# Mutating a nanobody against a protein-tyrosine phosphatase

The target is a protein-tyrosine phosphatase from Dermacoccaceae: MPLMLFVCTGNICRSPFAERYAAHLYQQVGQTGWEFASAGVGALTGSGIDQFMAAELRARGVDDSGFASRQLTPAVMRTADLIVGMETAHRTYVLEEFPAFVRHTFTLVQLAKAVSAADPHEHGADLVSSIGAYRPRLTDDDDVADPYQRGPEVAARTAEHIAELLDRLIPRLLV

The starting nanobody, numbered sequentially rather than by an antibody scheme: QVQLVESGGGLVQPGRSLRLSCAASGYRSFIFVMAWYRQAPGKQRELVASITHYGATNYADSVKGRFTISRDNGKNTVYLQMNSLKPEDTAVYYCNVNGEQYWGQGTQVTVSS

A model of the two together, with the target as the first chain:
Amino acid sequence: MPLMLFVCTGNICRSPFAERYAAHLYQQVGQTGWEFASAGVGALTGSGIDQFMAAELRARGVDDSGFASRQLTPAVMRTADLIVGMETAHRTYVLEEFPAFVRHTFTLVQLAKAVSAADPHEHGADLVSSIGAYRPRLTDDDDVADPYQRGPEVAARTAEHIAELLDRLIPRLLV
Amino acid sequence: QVQLVESGGGLVQPGRSLRLSCAASGYRSFIFVMAWYRQAPGKQRELVASITHYGATNYADSVKGRFTISRDNGKNTVYLQMNSLKPEDTAVYYCNVNGEQYWGQGTQVTVSS
Repeated sequence: MPLMLFVCTGNICRSPFAERYAAHLYQQVGQTGWEFASAGVGALTGSGIDQFMAAELRARGVDDSGFASRQLTPAVMRTADLIVGMETAHRTYVLEEFPAFVRHTFTLVQLAKAVSAADPHEHGADLVSSIGAYRPRLTDDDDVADPYQRGPEVAARTAEHIAELLDRLIPRLLV
Repeated sequence: QVQLVESGGGLVQPGRSLRLSCAASGYRSFIFVMAWYRQAPGKQRELVASITHYGATNYADSVKGRFTISRDNGKNTVYLQMNSLKPEDTAVYYCNVNGEQYWGQGTQVTVSS
């Protein structure tokens, strides 16, 4: 099965939220064929989802149980068909460490913008293959904010930002 | 090639302080997290403290309140200020970048009467 891999720093806040919310959306639209996972570029390995981000998942009816943070490794990368970083710096790291993945690595904001710009009749695996043609130029303002240790209000804004991007992205790209 | 050079260890009496430092060189990617681990004889290596490039910190419960991690992003250097040292803190201390499998030789800290 093709796999969408979300990448952030610790794999406890942003990428676990994105993984679980994306899987929830995908299930709700009645589709199968994609899996969702996450990893961190400097992970706090073996941790559950951050308490504030987990609360944001539960508020949206999304299961947060059974999660364990993990480090991004070559083995994890080899499972992925699409890699989605939360920040420009995450994407740059992936491309520097794994240059063969250049056509399949985006930031979340970049991917959502690309999908919005794409021909509405393109979808599924064909759109995934061609989505790079719609890739916009990034600015620092396009990053998803890191909520780690910044309190529940920052976590809520970050969760809402990720959820809004995935609400646009998942139905257009994977359905 | 990545090189991690730890320094600042030594033999000290209980209650004293040490300051560890570690410089990372040859690392070409962005360093999101720098950390200190320690390994006592016969034990697994354990996380002591970590710090993100934004300055967010995490500490093992056994060192919270006594140890302080800091970093100099311009020099790719991480520090560990170790106050109120106890015999249980005796270990080889290693720094780490981005949770990767690169390790230096470490620096020995021995706390003994």

The structures and binding effects described here, however plausible, are predictions rather than measurements.

1. Against the target, the Y27L/F30L mutant is predicted to perform worse than the starting design. Both original CDR1 rings graze target Y93, and F30 also brushes target E96. With two leucines, no reliable binding pose emerges. Such light contacts hardly explain the loss, and neither mutation can be blamed alone. The starting design stays.

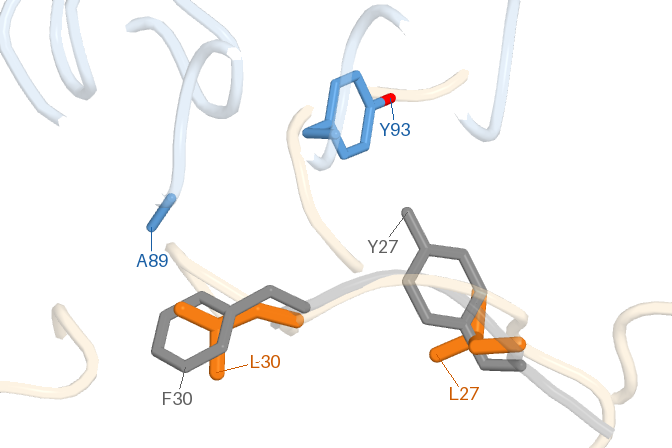
Y27L and F30L near target A89 and Y93, with old side chains in gray, new ones in orange and target residues in blue. These views use one predicted model apiece and draw its polar contacts as dashes; a bond that most other predictions lack is treated as absent in the text.

2. The binder receives F32L, and the computed outcome is a decline in binding. In CDR1, F32 rests against target T9, V41, A89, H90 and Y93, whereas the leucine mutant cannot be placed with confidence. This version of the binder seems to depend on the broad ring to cover that partly hydrophobic patch, and F32 is kept.

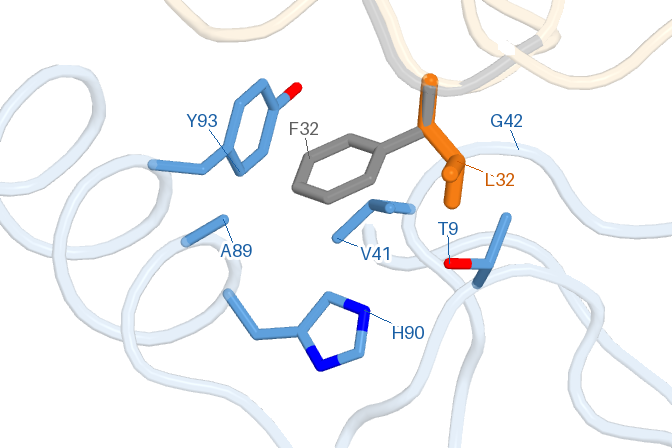
F32L laid onto the earlier pose, with target T9, V41, G42, A89, H90 and Y93.

3. Were the binder to take on T57A, the expected result would be better binding. This CDR2 position hydrogen-bonds to target Q149 through the backbone, with either threonine or alanine, so the contacts do not explain the gain. The mutant becomes the best design so far.

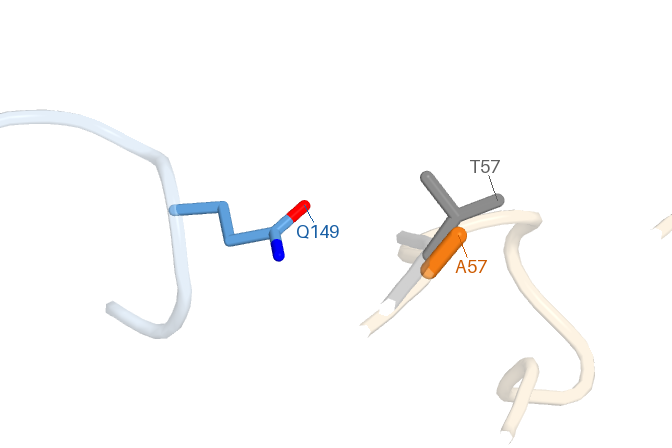
T57A beside target Q149.

4. Modeling suggests that with F30I, S50Y and Y54R the binder gains affinity. In CDR1, I30 settles against target A89, where F30 only skimmed Y93 and E96. In CDR2, Y50 lies against target L44, which serine scarcely reached. R54 turns a faint contact with target E87 into salt bridges with E87 and D146, despite the target's positive R14 nearby. Better packing and charge pairing may both contribute, and all three mutations are carried forward.

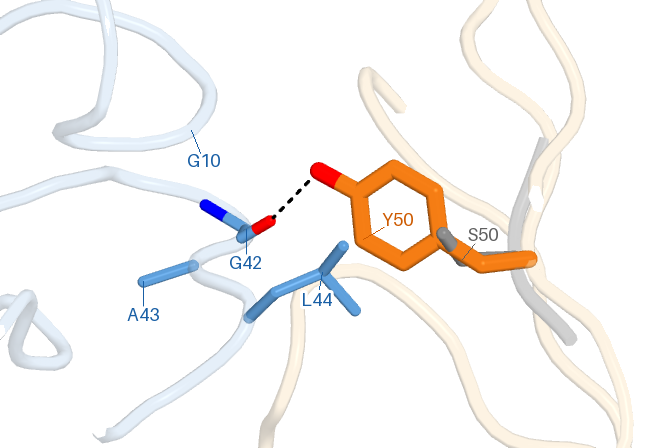
S50Y with target G10, G42, A43 and L44.

5. The A57T mutant is predicted to perform on par with the best design so far. The backbone hydrogen bond to target Q149 persists, and alanine's earlier advantage does not show in this background. A57 stays.

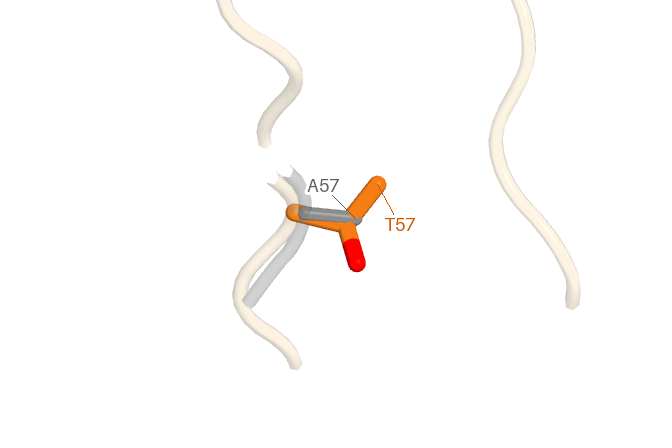
A57T, with no target residue close enough to draw.

6. The mutation S29F is made, and modeled binding declines sharply. S29 in CDR1 sits against target Y93 and E97 and hydrogen-bonds to E97. Phenylalanine removes the hydroxyl and adds bulk, either of which could explain why the mutant finds no dependable pose. Serine is retained.

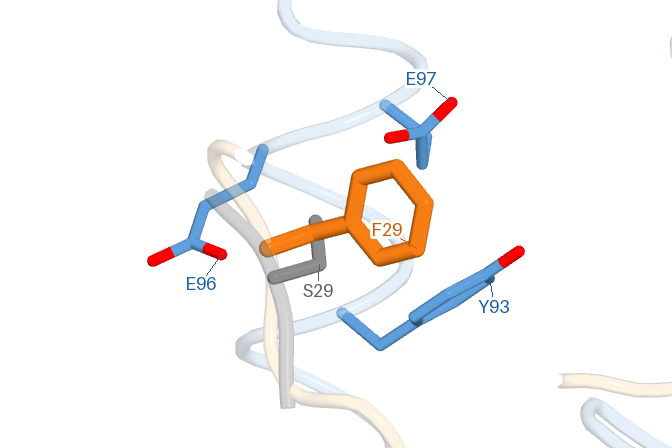
S29F with target Y93, E96 and E97.

7. Were the binder to carry S29G, a large loss of binding would be expected. Again no pose is convincing, and S29 stays. Glycine cannot crowd the target, so bulk alone does not account for both results at this position. The likelier common cause is the missing hydrogen bond to target E97.

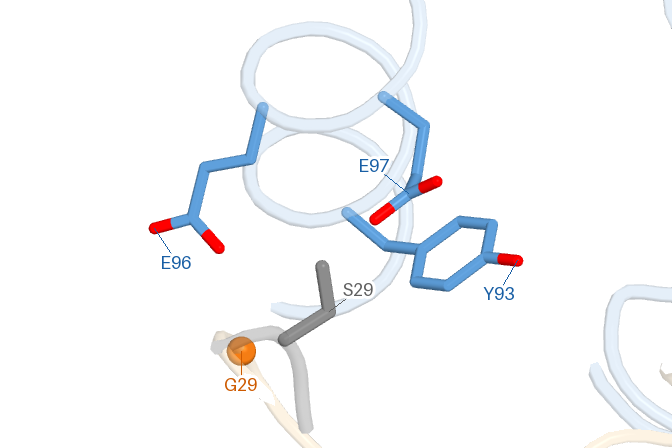
S29G with target Y93, E96 and E97.

8. With F32N, Y50F and R54N, modeling suggests that the binder loses much of its affinity. It also adopts a different pose, giving up the packing around target Y93 and L44 and the salt bridges to E87 and D146. N32 now hydrogen-bonds to target Q28, F50 meets target V29 and P171, and N54 bonds to target D167. These new contacts apparently fail to replace the old ones, and the mutant is dropped.

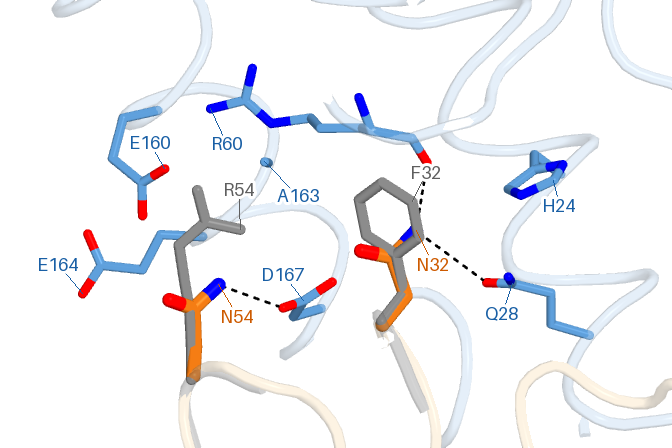
F32N and R54N, with the old binder laid onto the new pose near target H24, Q28, R60, E160, A163, E164 and D167.

9. Against the target, the F32L/Y50S/N98G mutant is predicted to perform far worse than the best design so far. It removes the rings lying against the target's Y93 patch and L44, and puts a flexible glycine where CDR3 makes a backbone hydrogen bond to target Q71. No trustworthy pose remains. The three effects cannot be separated here, and none of the mutations is kept.

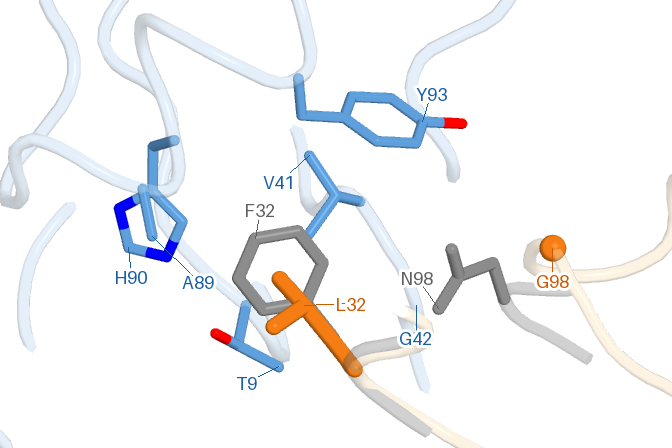
F32L and N98G laid onto the earlier pose, with target T9, V41, G42, A89, H90 and Y93.

10. The binder receives Y27N, S29A and G99M, and the computed outcome is a steep decline. The mutant has no well-defined pose and is set aside. Y27 only grazed target Y93, and G99 in CDR3 only grazed target G42 and Q71. Losing the serine's bond to target E97 fits the earlier results, though methionine might also be hard to accommodate in place of glycine.

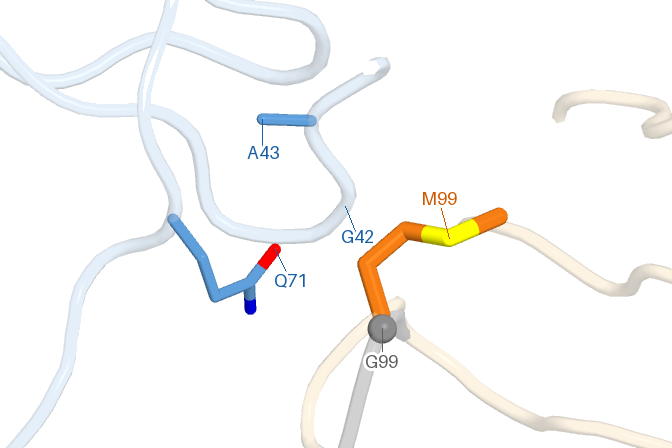
G99M laid onto the earlier pose, with target G42, A43 and Q71.

11. Were the binder to take on Y50S and A57T, predicted binding would be about the same. Serine keeps only a faint contact with target L44, while position 57 holds its backbone bond to target Q149. The tyrosine's packing thus looks dispensable here, a reason not to credit it alone for the gain in mutant 4. Y50 and A57 remain.

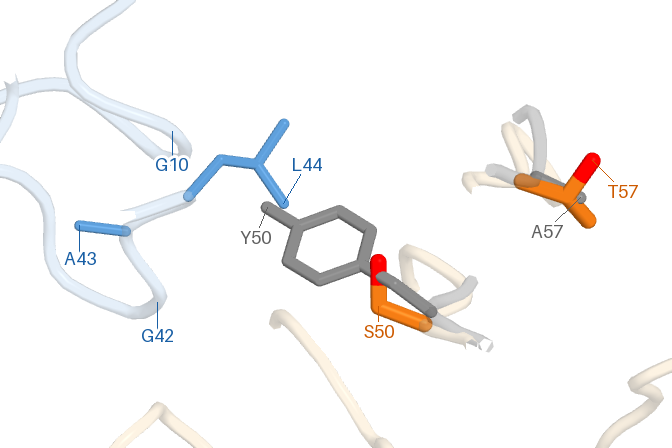
Y50S and A57T with target G10, G42, A43 and L44.

12. Modeling suggests that N58L with N98V costs the binder a great deal of affinity. Position 58 in CDR2 brushes target Y148 before and after. V98 leans on target G42, but the backbone bond to Q71 disappears, the pose shifts, and binder E100 loses its hydrogen bond to target Y93. A branched, nonpolar residue may distort CDR3, although N58L could share the blame. Both asparagines stay.

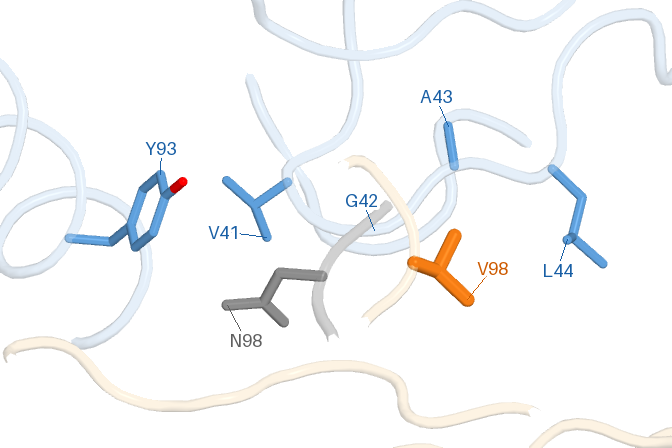
N98V with target V41, G42, A43, L44 and Y93.

13. The T52D mutant is predicted to outperform the best design so far. In CDR2, threonine's packing against target Y148 gives way to an aspartate near the negative target D146, and binder R54 now lies near the positive target R150. Both pairings would ordinarily repel, so the contacts leave the gain unexplained. D52 is carried forward.

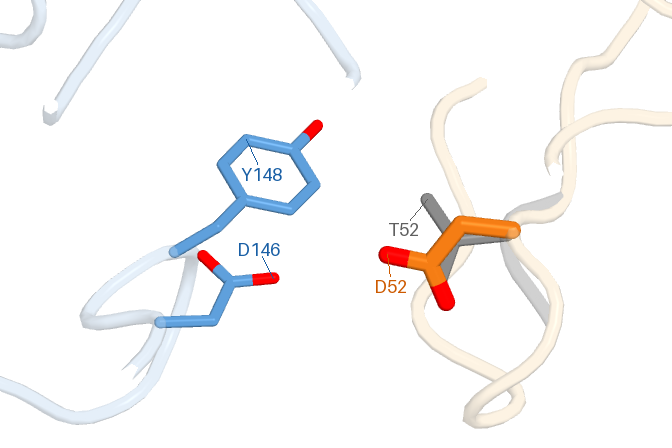
T52D with target D146 and Y148.

14. The mutation A57T is made in this new background, and computed binding is essentially unchanged. The bond to target Q149 survives once more, as suits an interaction made through the backbone. A57 is retained.

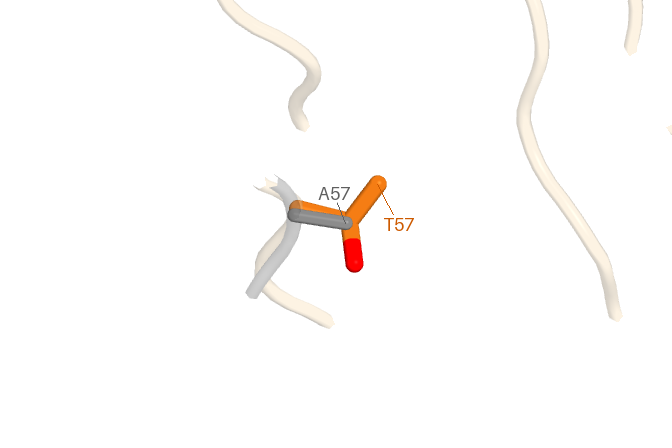
A57T, with no target residue near enough to show.

15. Were the binder to take on Y27F, I30L and N98Y, the expected result would be a large loss of binding. Beforehand, Y27 skims target Y93, I30 nestles against target A89 and T92, and N98 makes its backbone bond to target Q71. Afterward, the binder cannot be reliably placed. N98Y is the least conservative change and a reasonable suspect, but it is not tested alone. All three are discarded.

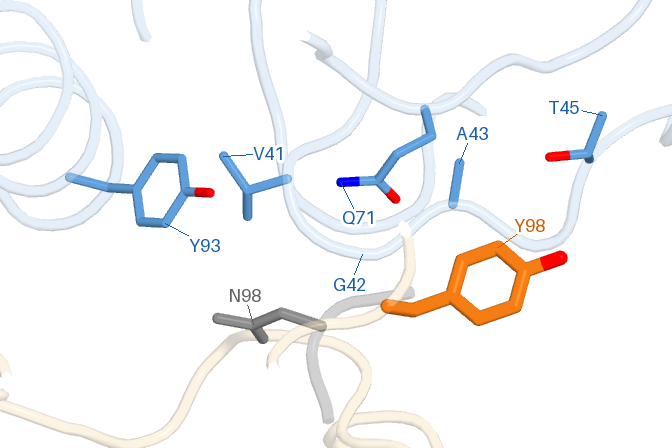
N98Y with target V41, G42, A43, T45, Q71 and Y93.

16. With F32L, modeling suggests that the binder retains its affinity. Leucine covers the same target residues as the ring: V41, A89, H90 and Y93. Binder I30 gains contact with target Y93 and a backbone bond to E96, and binder N58 meets target Y148. Meanwhile V33 and Y50 lose their contacts with target G42, and R54 is no longer near target R150. Unlike in mutant 2, leucine suffices, perhaps because the mutations adopted since then support the pose. With no gain, F32 stays.

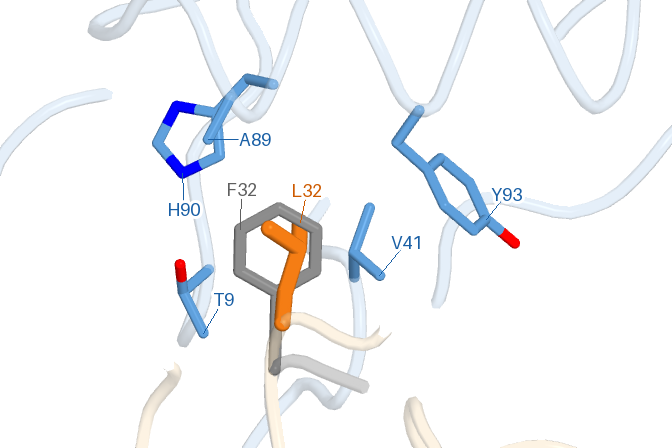
F32L with target T9, V41, A89, H90 and Y93.

17. Against the target, the H53K/A57T mutant is predicted to perform better than the best design so far. Neither histidine nor lysine at CDR2 position 53 makes a lasting target contact, and the backbone bond to target Q149 is unchanged. Binder R54 now rests against target R150. Because A57T alone was neutral in this same background, H53K probably supplies the gain, perhaps indirectly through its neighbor. Both mutations are kept.

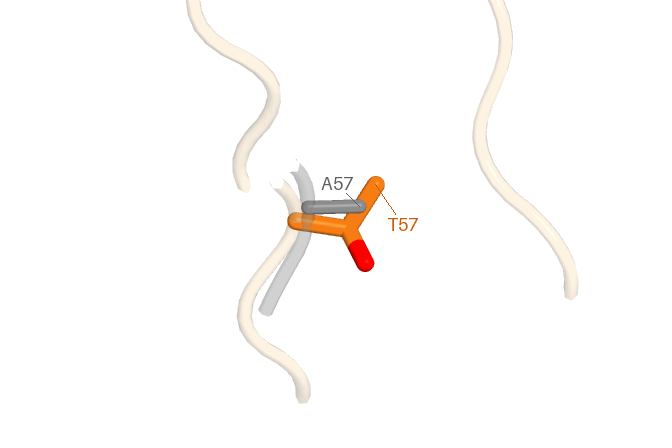
A57T, with no target residue within drawing range.

18. The binder receives S29G and Y50S, and the modeled outcome is a decline in binding. G29 merely brushes target E96, giving up the packing against Y93 and E97 and the bond to E97. S50 loses tyrosine's hydrogen bond to the target G42 backbone and most of its contact with L44. Mutants 7 and 11 point to S29G as the likelier cause, though in an earlier background. Neither mutation is adopted.

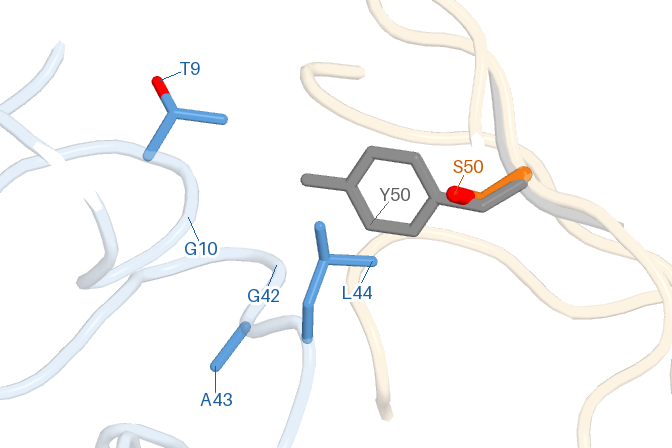
Y50S with target T9, G10, G42, A43 and L44.

The best design overall is mutant 17, which has a confidently modeled interface and is predicted to bind far better than the start. It carries F30I, S50Y, T52D, H53K and Y54R, with position 57 back at threonine: QVQLVESGGGLVQPGRSLRLSCAASGYRSIIFVMAWYRQAPGKQRELVAYIDKRGATNYADSVKGRFTISRDNGKNTVYLQMNSLKPEDTAVYYCNVNGEQYWGQGTQVTVSS

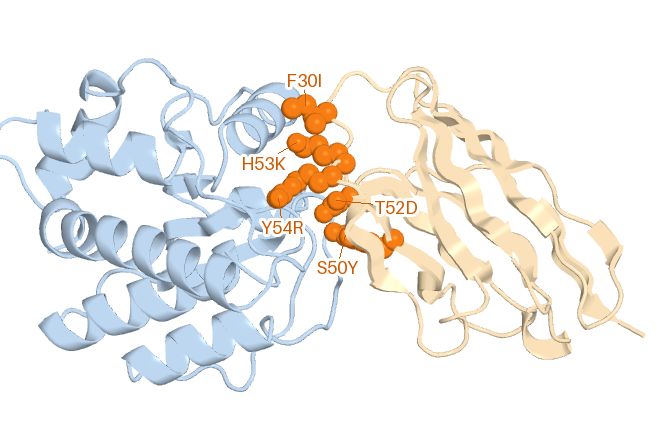
The final complex, with the target in pale blue, the binder in pale orange and side chains that differ from the start as orange spheres.

In the binder's CDR1, the predictions favor a small hydrogen-bonding serine at 29, facing target E97; every mutant that replaces it fares worse. Position 32 suits a hydrophobic side chain against target V41, A89, H90 and Y93, with phenylalanine more dependable than leucine. Nonpolar I30 and V33 add packing against target A89 and G42.

In CDR2, the favored design pairs a positive R54 with target D146 and sets Y50 against target L44 and G42, although neither is tested alone and Y50 is dispensable in one background. The predictions also favor D52 and probably K53, for reasons the contacts do not reveal. Position 57 bonds to target Q149 with either alanine or threonine.

In CDR3, the predictions favor keeping polar N98, with its backbone bond to target Q71, alongside the bond from E100 to target Y93. Glycine, valine and tyrosine at 98 all accompany large predicted losses, though always with other mutations. The changes to avoid are therefore replacing S29, disturbing N98, and removing the hydrophobic side chain at 32 together with the charge at 54.